# Minibinder variants against a Bacillaceae IDEAL domain-containing protein

The target is an IDEAL domain-containing protein from Bacillaceae.

Target sequence: MNNHHKSYKDNMKQRAMKKKQEQETFELELYAQLILDEAVFTFQEERHQQTIDQALDQRDEKAFKEASEQYVAFLRSYKQELHFD

Starting binder sequence: SKKEELIEAIDELASIAEEMKNDPNVSKEAREIAEKLIKLLEFFKEALEKGSVSEQIIANLLEQIARLLIQLYPKKKDVAEDILKAIKELKNQ

Folding the sequences together gives this model.
């Protein structure tokens, strides 16, 4: 009886602490993913711009057209991730 | 300890992000990302010191940040690659 009662209280305290840690980890991971997603978008957007600029510098009409189409596709796919409709 | 080594990795990544934030050759948007990364890294350090988050999850997030800095700030990519290698070793402990 006494050992069972003591073990029950210890188990409840351990579960409460684990649940709190899991909630804080989830919130931190969500916040981090939002920042990392923004950073990935910024990098990819700058990469597309550099590819377009290189095609313009080289006066390569085929490369420019392909780079521009890839940039538009990238923007479209990113906007779909932000919008449900 | 793993906690202390993670905090060291955090400080090193924050130093790279601080350099990036202050580099005028980096775009305004990327410098703003660097500032957000610095704040995020401080958040990680506080959470590790309190023991309020999983060390494995922090290590995974630090790996992602290191990989991102290699791409965003190639001027310091060798330093960021060394930090990435250290983080990978910590994940295997």
């Amino acid at each position: 009886m006494n050992n069972h009662h003591k073990s029950y209280k210890d188990n409840m305290k351990q579960r409460a602490m684990k649940k709190k840690q899991e909630q804080e980890t989830f919130e931190l991971e969500l916040y981090a993913q939002l920042i990392l997603d923004e950073a990935v978008f910024t990098f990819q957007e700058e990469r597309h711009q550099q590819t377009i600029d290189q095609a313009l510098d080289q006066r390569d009409e085929k490369a420019f057209k392909e780079a521009s189409e890839q940039y538009v596709a990238f923007l479209r796919s990113y906007k779909q991730e932000l919008h449900f409709d | 300890s793993k906690k202390e080594e993670l905090i060291e990795a955090i400080d090193e990544l924050a130093s790279i992000a601080e350099e990036m934030k202050n580099d005028p050759n980096v775009s305004k948007e990327a410098r703003e990302i660097a500032e957000k990364l610095i704040k995020l890294l401080e958040f990680f350090k506080e959470a590790l010191e309190k023991g309020s988050v999983s060390e494995q999850i922090i290590a995974n997030l630090l790996e992602q940040i290191a990989r991102l800095l290699i791409q965003l700030y190639p001027k310091k990519k060798d330093v960021a690659e060394d930090i990435l290698k250290a983080i990978k070793e910590l994940k295997n402990q």

All structures and binding outcomes here are computational predictions, not measurements.

## 1. p.Ile33Tyr

Ile33, in the binder's second helix, rests against target Glu38, Ala39 and Thr42. With tyrosine there, the variant ranks far worse than the starting design, which remains the current lead. No reliable binding arrangement emerges. The ring is probably too bulky for the space over the target helix.

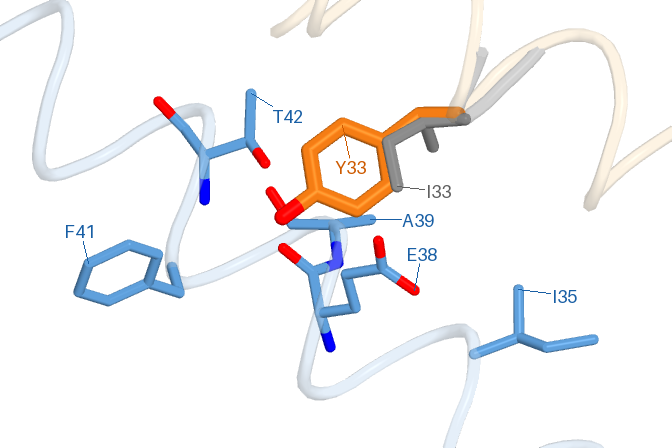
The p.Ile33Tyr change (old side chain gray, new orange) is overlaid on the earlier pose, with target Ile35, Glu38, Ala39, Phe41 and Thr42 in blue. The close-ups each come from a single predicted structure, whose polar contacts are dashed; the description keeps to bonds found in a majority of the models.

## 2. p.Val53Thr/p.Ile65Phe

The binder's loop residue Val53 touches target Glu24 and Thr25, and its backbone hydrogen-bonds to target Gln21. Ile65, in binder helix 3, grazes target Leu36. The pair scores below the current lead and cannot be placed with confidence. Added polarity at 53 or added bulk at 65 could be responsible.

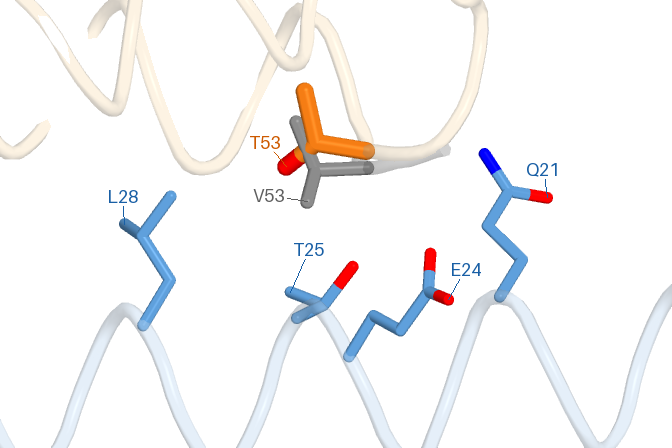
The p.Val53Thr change is overlaid on the earlier pose beside target Gln21, Glu24, Thr25 and Leu28.

## 3. p.Phe44Tyr/p.Lys75Glu

Phe44 in binder helix 2 covers target Leu28 and Ala32, while the binder's loop residue Lys75 has no lasting target contact. These changes are predicted to destabilize the complex severely, leaving its geometry uncertain. Burying a hydroxyl against nonpolar residues is a plausible cost, although the charge reversal may contribute.

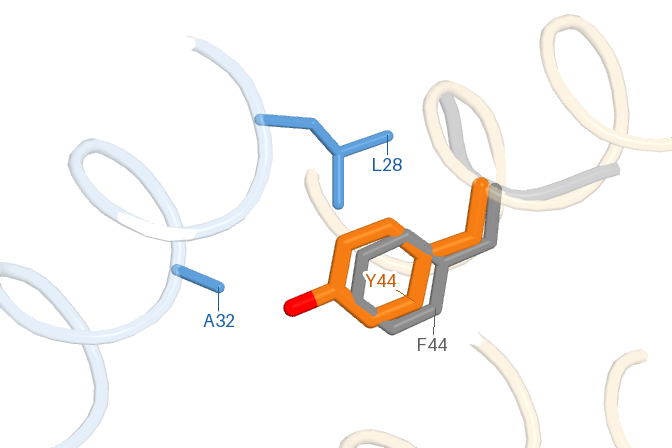
The p.Phe44Tyr change is superimposed on the earlier pose near target Leu28 and Ala32.

## 4. p.Gly51Asp/p.Glu55Pro

Gly51, in a binder loop, brushes target Gln21; Glu55, early in binder helix 3, has no consistent partner on the target. The variant is inferior by the score and yields no dependable pose. Both changes restrict the backbone, so either might distort the turn into helix 3.

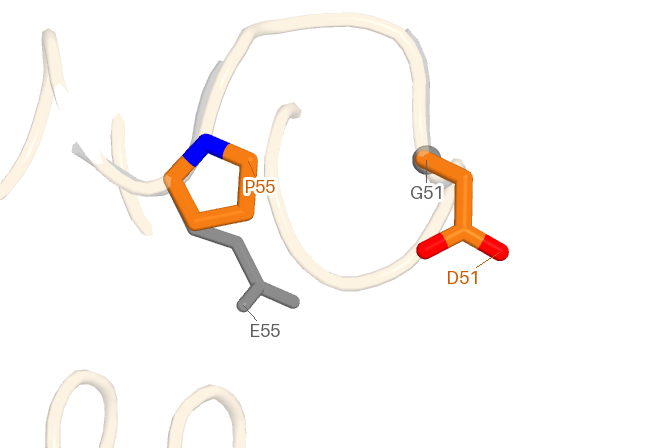
The p.Gly51Asp/p.Glu55Pro changes are shown, with no target residue near enough to draw.

## 5. p.Leu37Arg

Leu37 in binder helix 2 lightly touches target Ile35 and Leu36. Arginine is predicted to diminish binding sharply. Its contacts cannot be assigned reliably, but a charge would probably be poorly solvated in these hydrophobic surroundings.

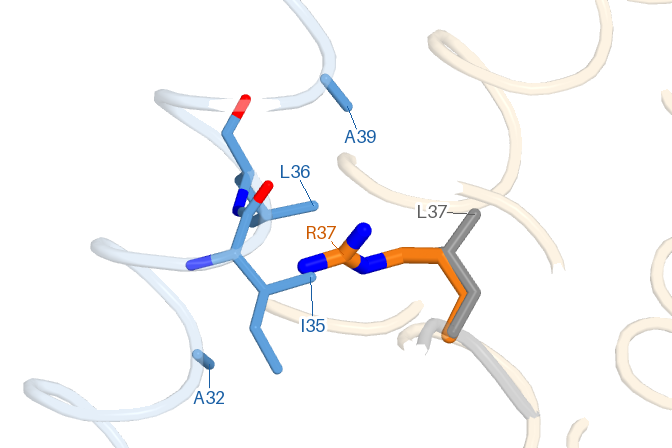
The p.Leu37Arg change is laid onto the earlier pose beside target Ala32, Ile35, Leu36 and Ala39.

## 6. p.Ser27Tyr/p.Gly51Ser

Both positions lie in binder loops: Ser27 hydrogen-bonds to target Glu46, and Gly51 skims target Gln21. The combination ranks worse than the current lead, with no trustworthy placement. It may sacrifice the serine's hydrogen bond, the glycine's flexibility, or both.

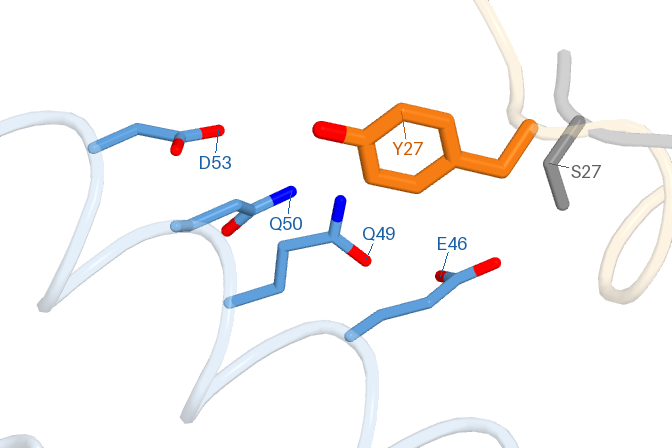
The p.Ser27Tyr change appears with target Glu46, Gln49, Gln50 and Asp53.

## 7. p.Ile65Val

Binder Ile65, in marginal contact with target Leu36, is shortened by a carbon. The variant scores about level with the current lead and is not kept. Val65 still grazes the same leucine, suggesting that the extra carbon offers the target little. Elsewhere, backbone hydrogen bonds to target Gln21 and Thr25 disappear without evident net cost.

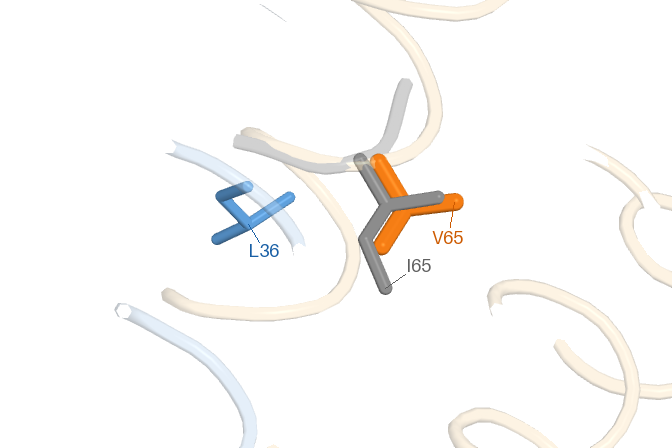
The p.Ile65Val change is shown beside target Leu36.

## 8. p.Glu29Arg/p.Phe43Ala

In binder helix 2, Glu29 sits near the like charge of target Glu46, and binder Phe43 only brushes target Leu28 and Tyr31. The pair is predicted to boost binding, and this variant becomes the current lead.

Binder Arg29 forms a salt bridge with target Glu45 and lies against target Thr42, while binder Ala43 scarcely reaches target Leu28. Binder Leu37 settles against target Ile35, and the backbone hydrogen bonds around binder Val53 rearrange. Turning repulsion into attraction is the likeliest explanation, but neither change is tested alone.

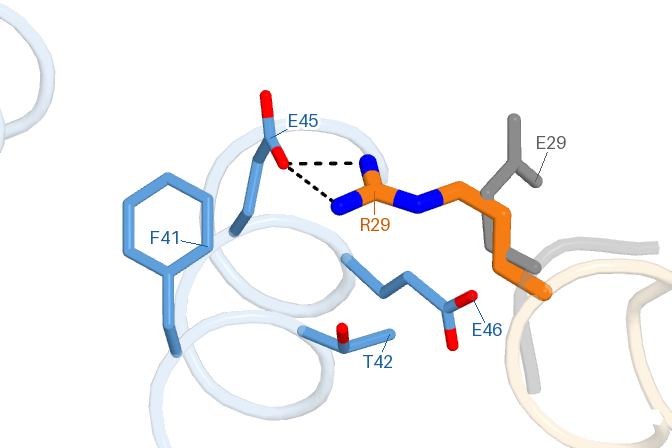
The p.Glu29Arg change appears with target Phe41, Thr42, Glu45 and Glu46.

## 9. p.Ile83Val

Ile83, in binder helix 4, makes no sustained contact with the target. Valine leaves the ranking essentially unchanged and is not adopted. It too stays clear of the target, which probably explains the indifference.

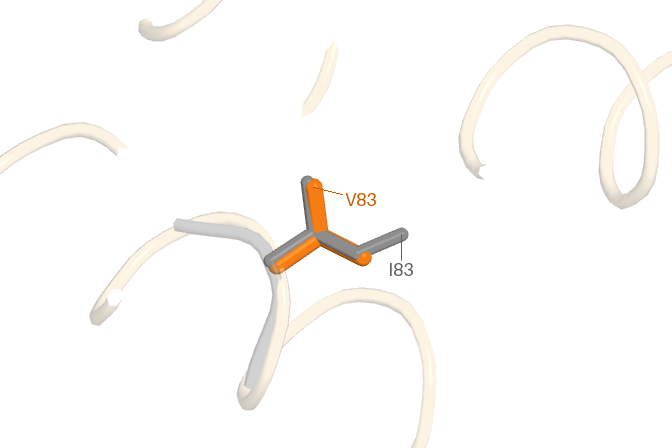
The p.Ile83Val change is shown with no target residue in drawing range.

## 10. p.Val53Tyr

In the current lead, the loop residue Val53 nestles against target Thr25 and Leu28. The tyrosine variant scores below that design. Its ring keeps the same partners, while distant binder Arg29 loses its packing against target Thr42. The extra bulk may shift the binder, although the local contacts reveal no clear cause.

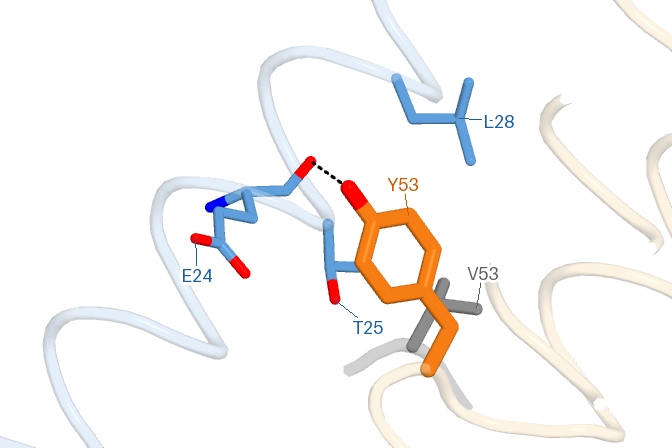
The p.Val53Tyr change appears beside target Glu24, Thr25 and Leu28.

## 11. p.Ile65Val

Binder Ile65, still just reaching target Leu36, is shortened again, now alongside binder Arg29 and Ala43. The result is superior by the score and becomes the current lead.

Val65 itself gains nothing, but binder Leu61 now meets target Leu28, and binder Ser52 loses a backbone hydrogen bond to target Thr25. Because the same change is neutral in trial 7, its benefit seems to depend on the surrounding sequence, perhaps through the way the helices settle.

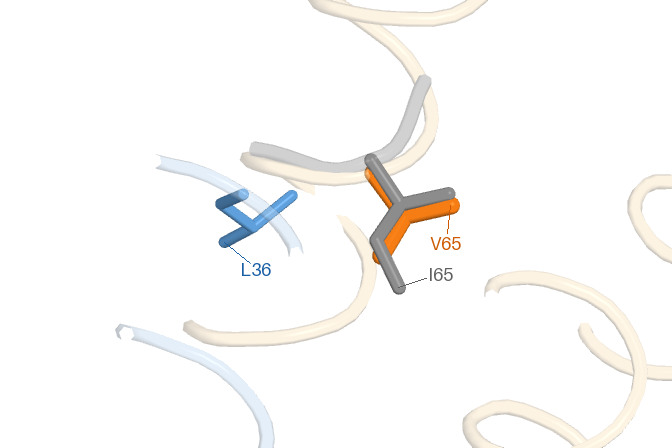
The p.Ile65Val change is drawn next to target Leu36.

## 12. p.Ala30Met

Ala30, early in binder helix 2, makes only glancing contact with target Glu46. Methionine is predicted to stabilize the complex and joins the current lead. It reaches target Thr42 and Phe43, and binder Gln71 also comes against that phenylalanine. The long, flexible, nonpolar side chain probably fills space that alanine leaves empty.

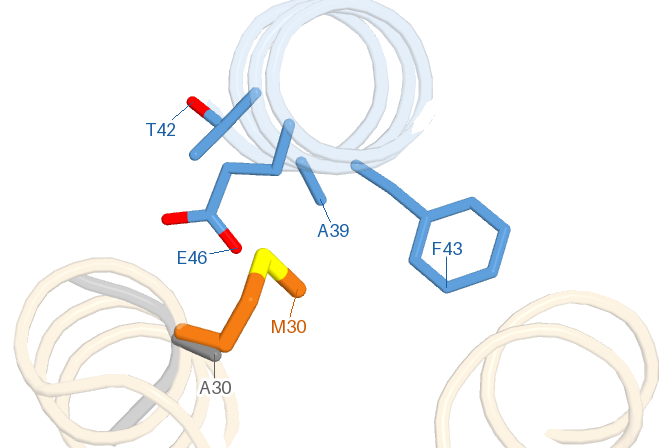
The p.Ala30Met change appears with target Ala39, Thr42, Phe43 and Glu46.

## 13. p.Leu68Val

Leu68 in binder helix 3 lies over target Leu36 and Ala39. Valine ranks about equally, so leucine stays. Val68 touches target Leu36 and Val40; nearby, binder Val65 gains packing against that leucine as binder Gln64 loses it. These exchanges appear to balance.

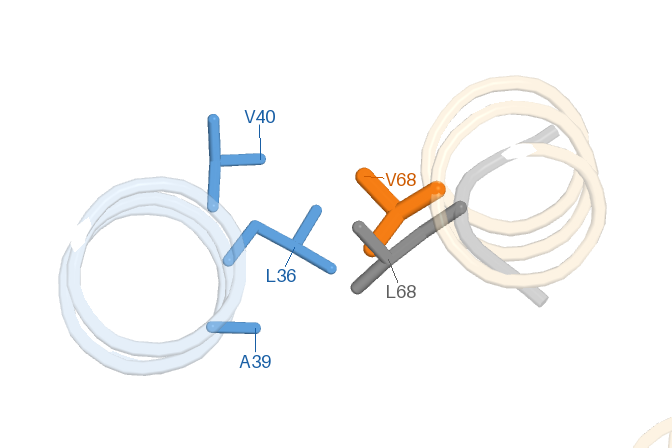
The p.Leu68Val change is shown with target Leu36, Ala39 and Val40.

## 14. p.Lys36Gln/p.Ile57Val

Lys36 in binder helix 2 lies along target Ile35 and forms a salt bridge with target Glu38. Ile57 in binder helix 3 touches target Thr25 and Glu29. Predicted binding hardly moves, and the current lead stands.

Binder Gln36 retains only target Ile35, binder Val57 keeps the isoleucine's partners, and binder Ala43 gains target Tyr31. The salt bridge may be worth little, or its loss may be offset.

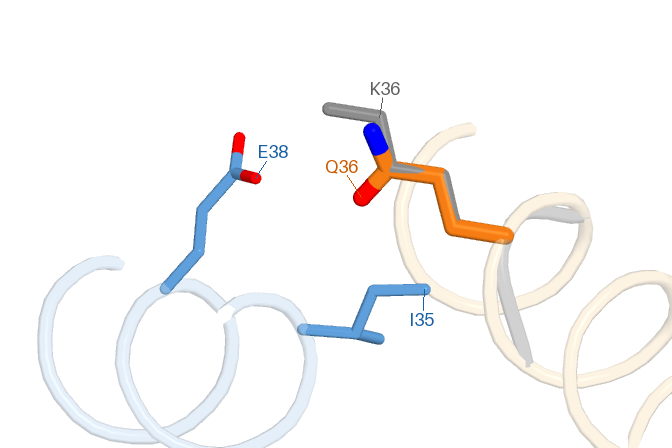
The p.Lys36Gln change appears beside target Ile35 and Glu38.

## 15. p.Leu37Phe

Leu37 in binder helix 2 now presses against target Ile35. Phenylalanine scores much the same and is not retained. The ring also reaches target Leu36 and Ala39, but other contacts lapse, including binder Leu68 with target Ala39 and binder Gln71 with target Phe43. Together with trial 5, this suggests that the position accepts nonpolar bulk far more readily than charge.

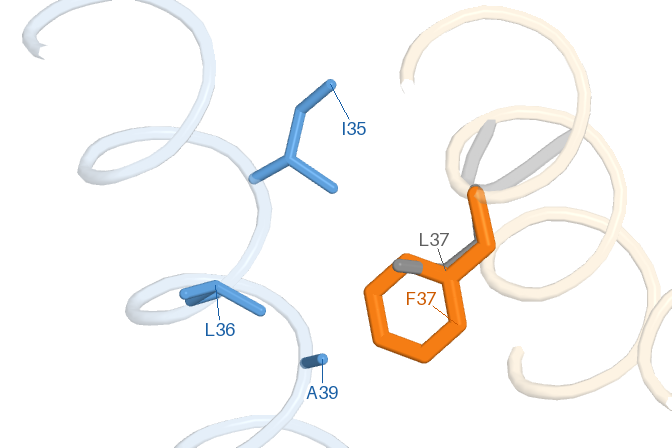
The p.Leu37Phe change is drawn with target Ile35, Leu36 and Ala39.

## 16. p.Met30Pro

Met30 in binder helix 2 spans target Thr42 and Phe43. Proline is predicted to diminish binding, so methionine remains. Pro30 touches target Thr42 and Glu46 but misses the aromatic ring, as alanine does. Shorter reach is a likely cause, and proline may also strain the helix.

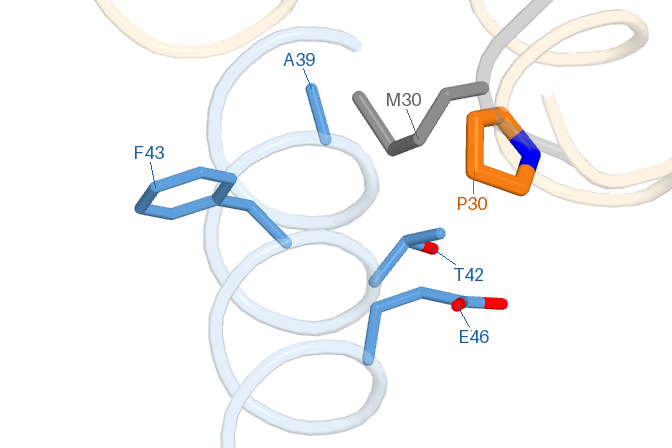
The p.Met30Pro change appears with target Ala39, Thr42, Phe43 and Glu46.

## 17. p.Val53Tyr/p.Leu68Gln

The binder's loop residue Val53 contacts target Glu24, Thr25 and Leu28, and Leu68 in binder helix 3 covers target Leu36 and Ala39. The variant ranks worse than the current lead.

Tyr53 adds a hydrogen bond to the backbone of target Thr25, but its loop loses those to target Gln21 and Glu24. Binder Gln68 falls short of target Ala39. Tyrosine is already unfavorable alone in trial 10, so glutamine's share is uncertain.

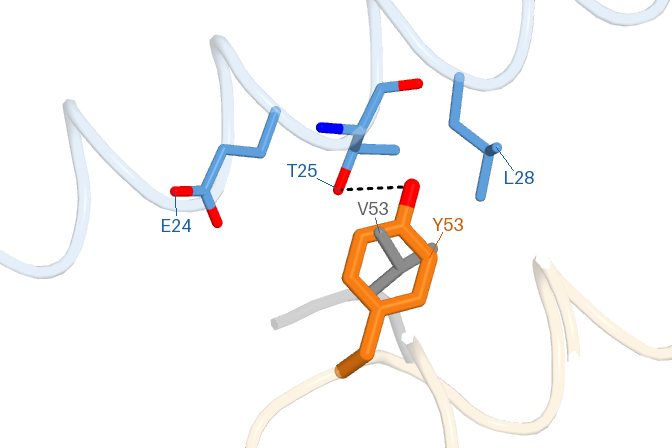
The p.Val53Tyr change is shown against target Glu24, Thr25 and Leu28.

## 18. p.Leu72Phe

Leu72, late in binder helix 3, leans on target Phe43. With phenylalanine, predicted stability is about the same, and the current lead is kept. The ring adds target Ala39, while contacts elsewhere shift: binder Leu40 gains target Leu36, for example, and binder Leu37 loses target Ile35. The larger residue seems only to redistribute the packing.

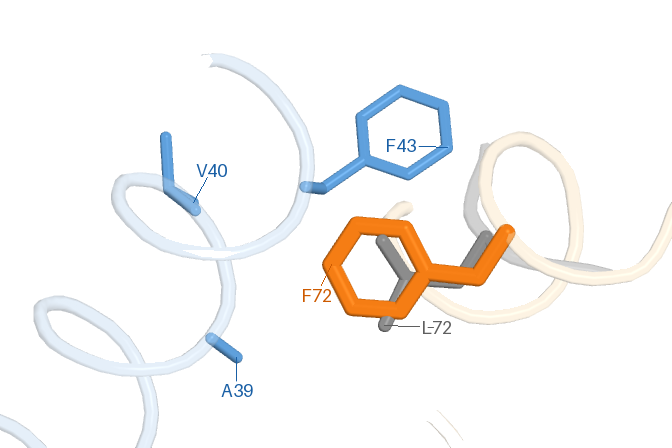
The p.Leu72Phe change appears with target Ala39, Val40 and Phe43.

## 19. p.Gln71Leu

Gln71 in binder helix 3 also borders target Phe43. Leucine ranks on a par with it and is not carried forward. The contact with the ring persists, while binder Gly51 loses its backbone hydrogen bond to target Gln21. Either side chain apparently supplies enough surface here.

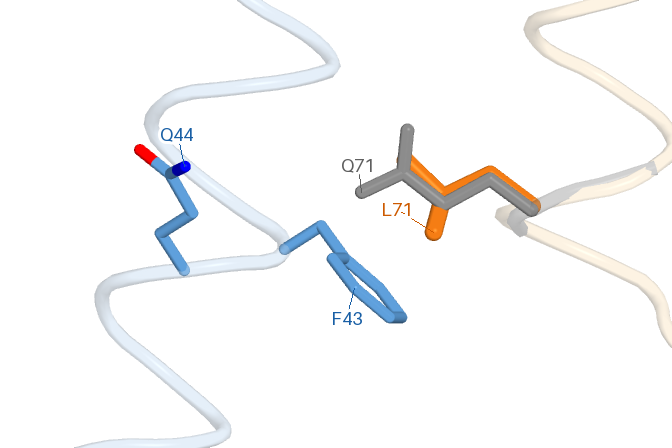
The p.Gln71Leu change is drawn beside target Phe43 and Gln44.

## The final design

The best design overall is that of trial 12. It carries p.Glu29Arg/p.Ala30Met/p.Phe43Ala/p.Ile65Val and ranks far better than the start, with a confidently predicted interface.

Final binder sequence: SKKEELIEAIDELASIAEEMKNDPNVSKRMREIAEKLIKLLEAFKEALEKGSVSEQIIANLLEQVARLLIQLYPKKKDVAEDILKAIKELKNQ

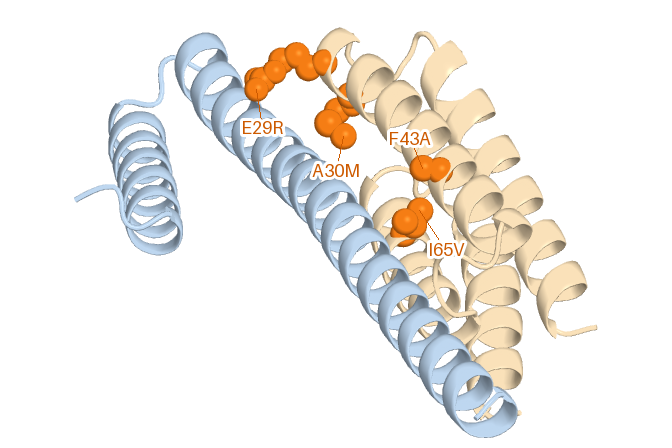
The whole final complex shows the target in pale blue and the binder in pale orange, with side chains that differ from the start as orange spheres.

## What this target wants from a binder

The predictions favor two binder helices laid along the target's helical surface from Gln21 to Glu46, with a nonpolar center. Binder Ile33, Leu37, Leu40, Phe44, Leu61 and Leu68 cover target Leu28, Tyr31, Ala32, Ile35, Leu36 and Ala39. Size can vary at binder positions 37 and 68, but arginine at 37 and tyrosine at 33 are strongly disfavored. Tyrosine at 44 is suspect, though tested only in a pair.

At one end, the favored binder has a long nonpolar residue at position 30, joining its Gln71 and Leu72 around target Phe43; alanine and proline serve less well. A positive residue at binder position 29 appears to suit target Glu45 and Glu46, although that evidence comes together with alanine at binder position 43. With those changes present, valine is preferred to isoleucine at binder position 65. The salt bridge from binder Lys36 seems dispensable.

At the other end, binder Gly51 and Ser52 hydrogen-bond to target Gln21 and Glu24, and binder Val53 fits against target Thr25 and Leu28. The predictions favor leaving this loop as it is, with a compact valine rather than a bulky tyrosine.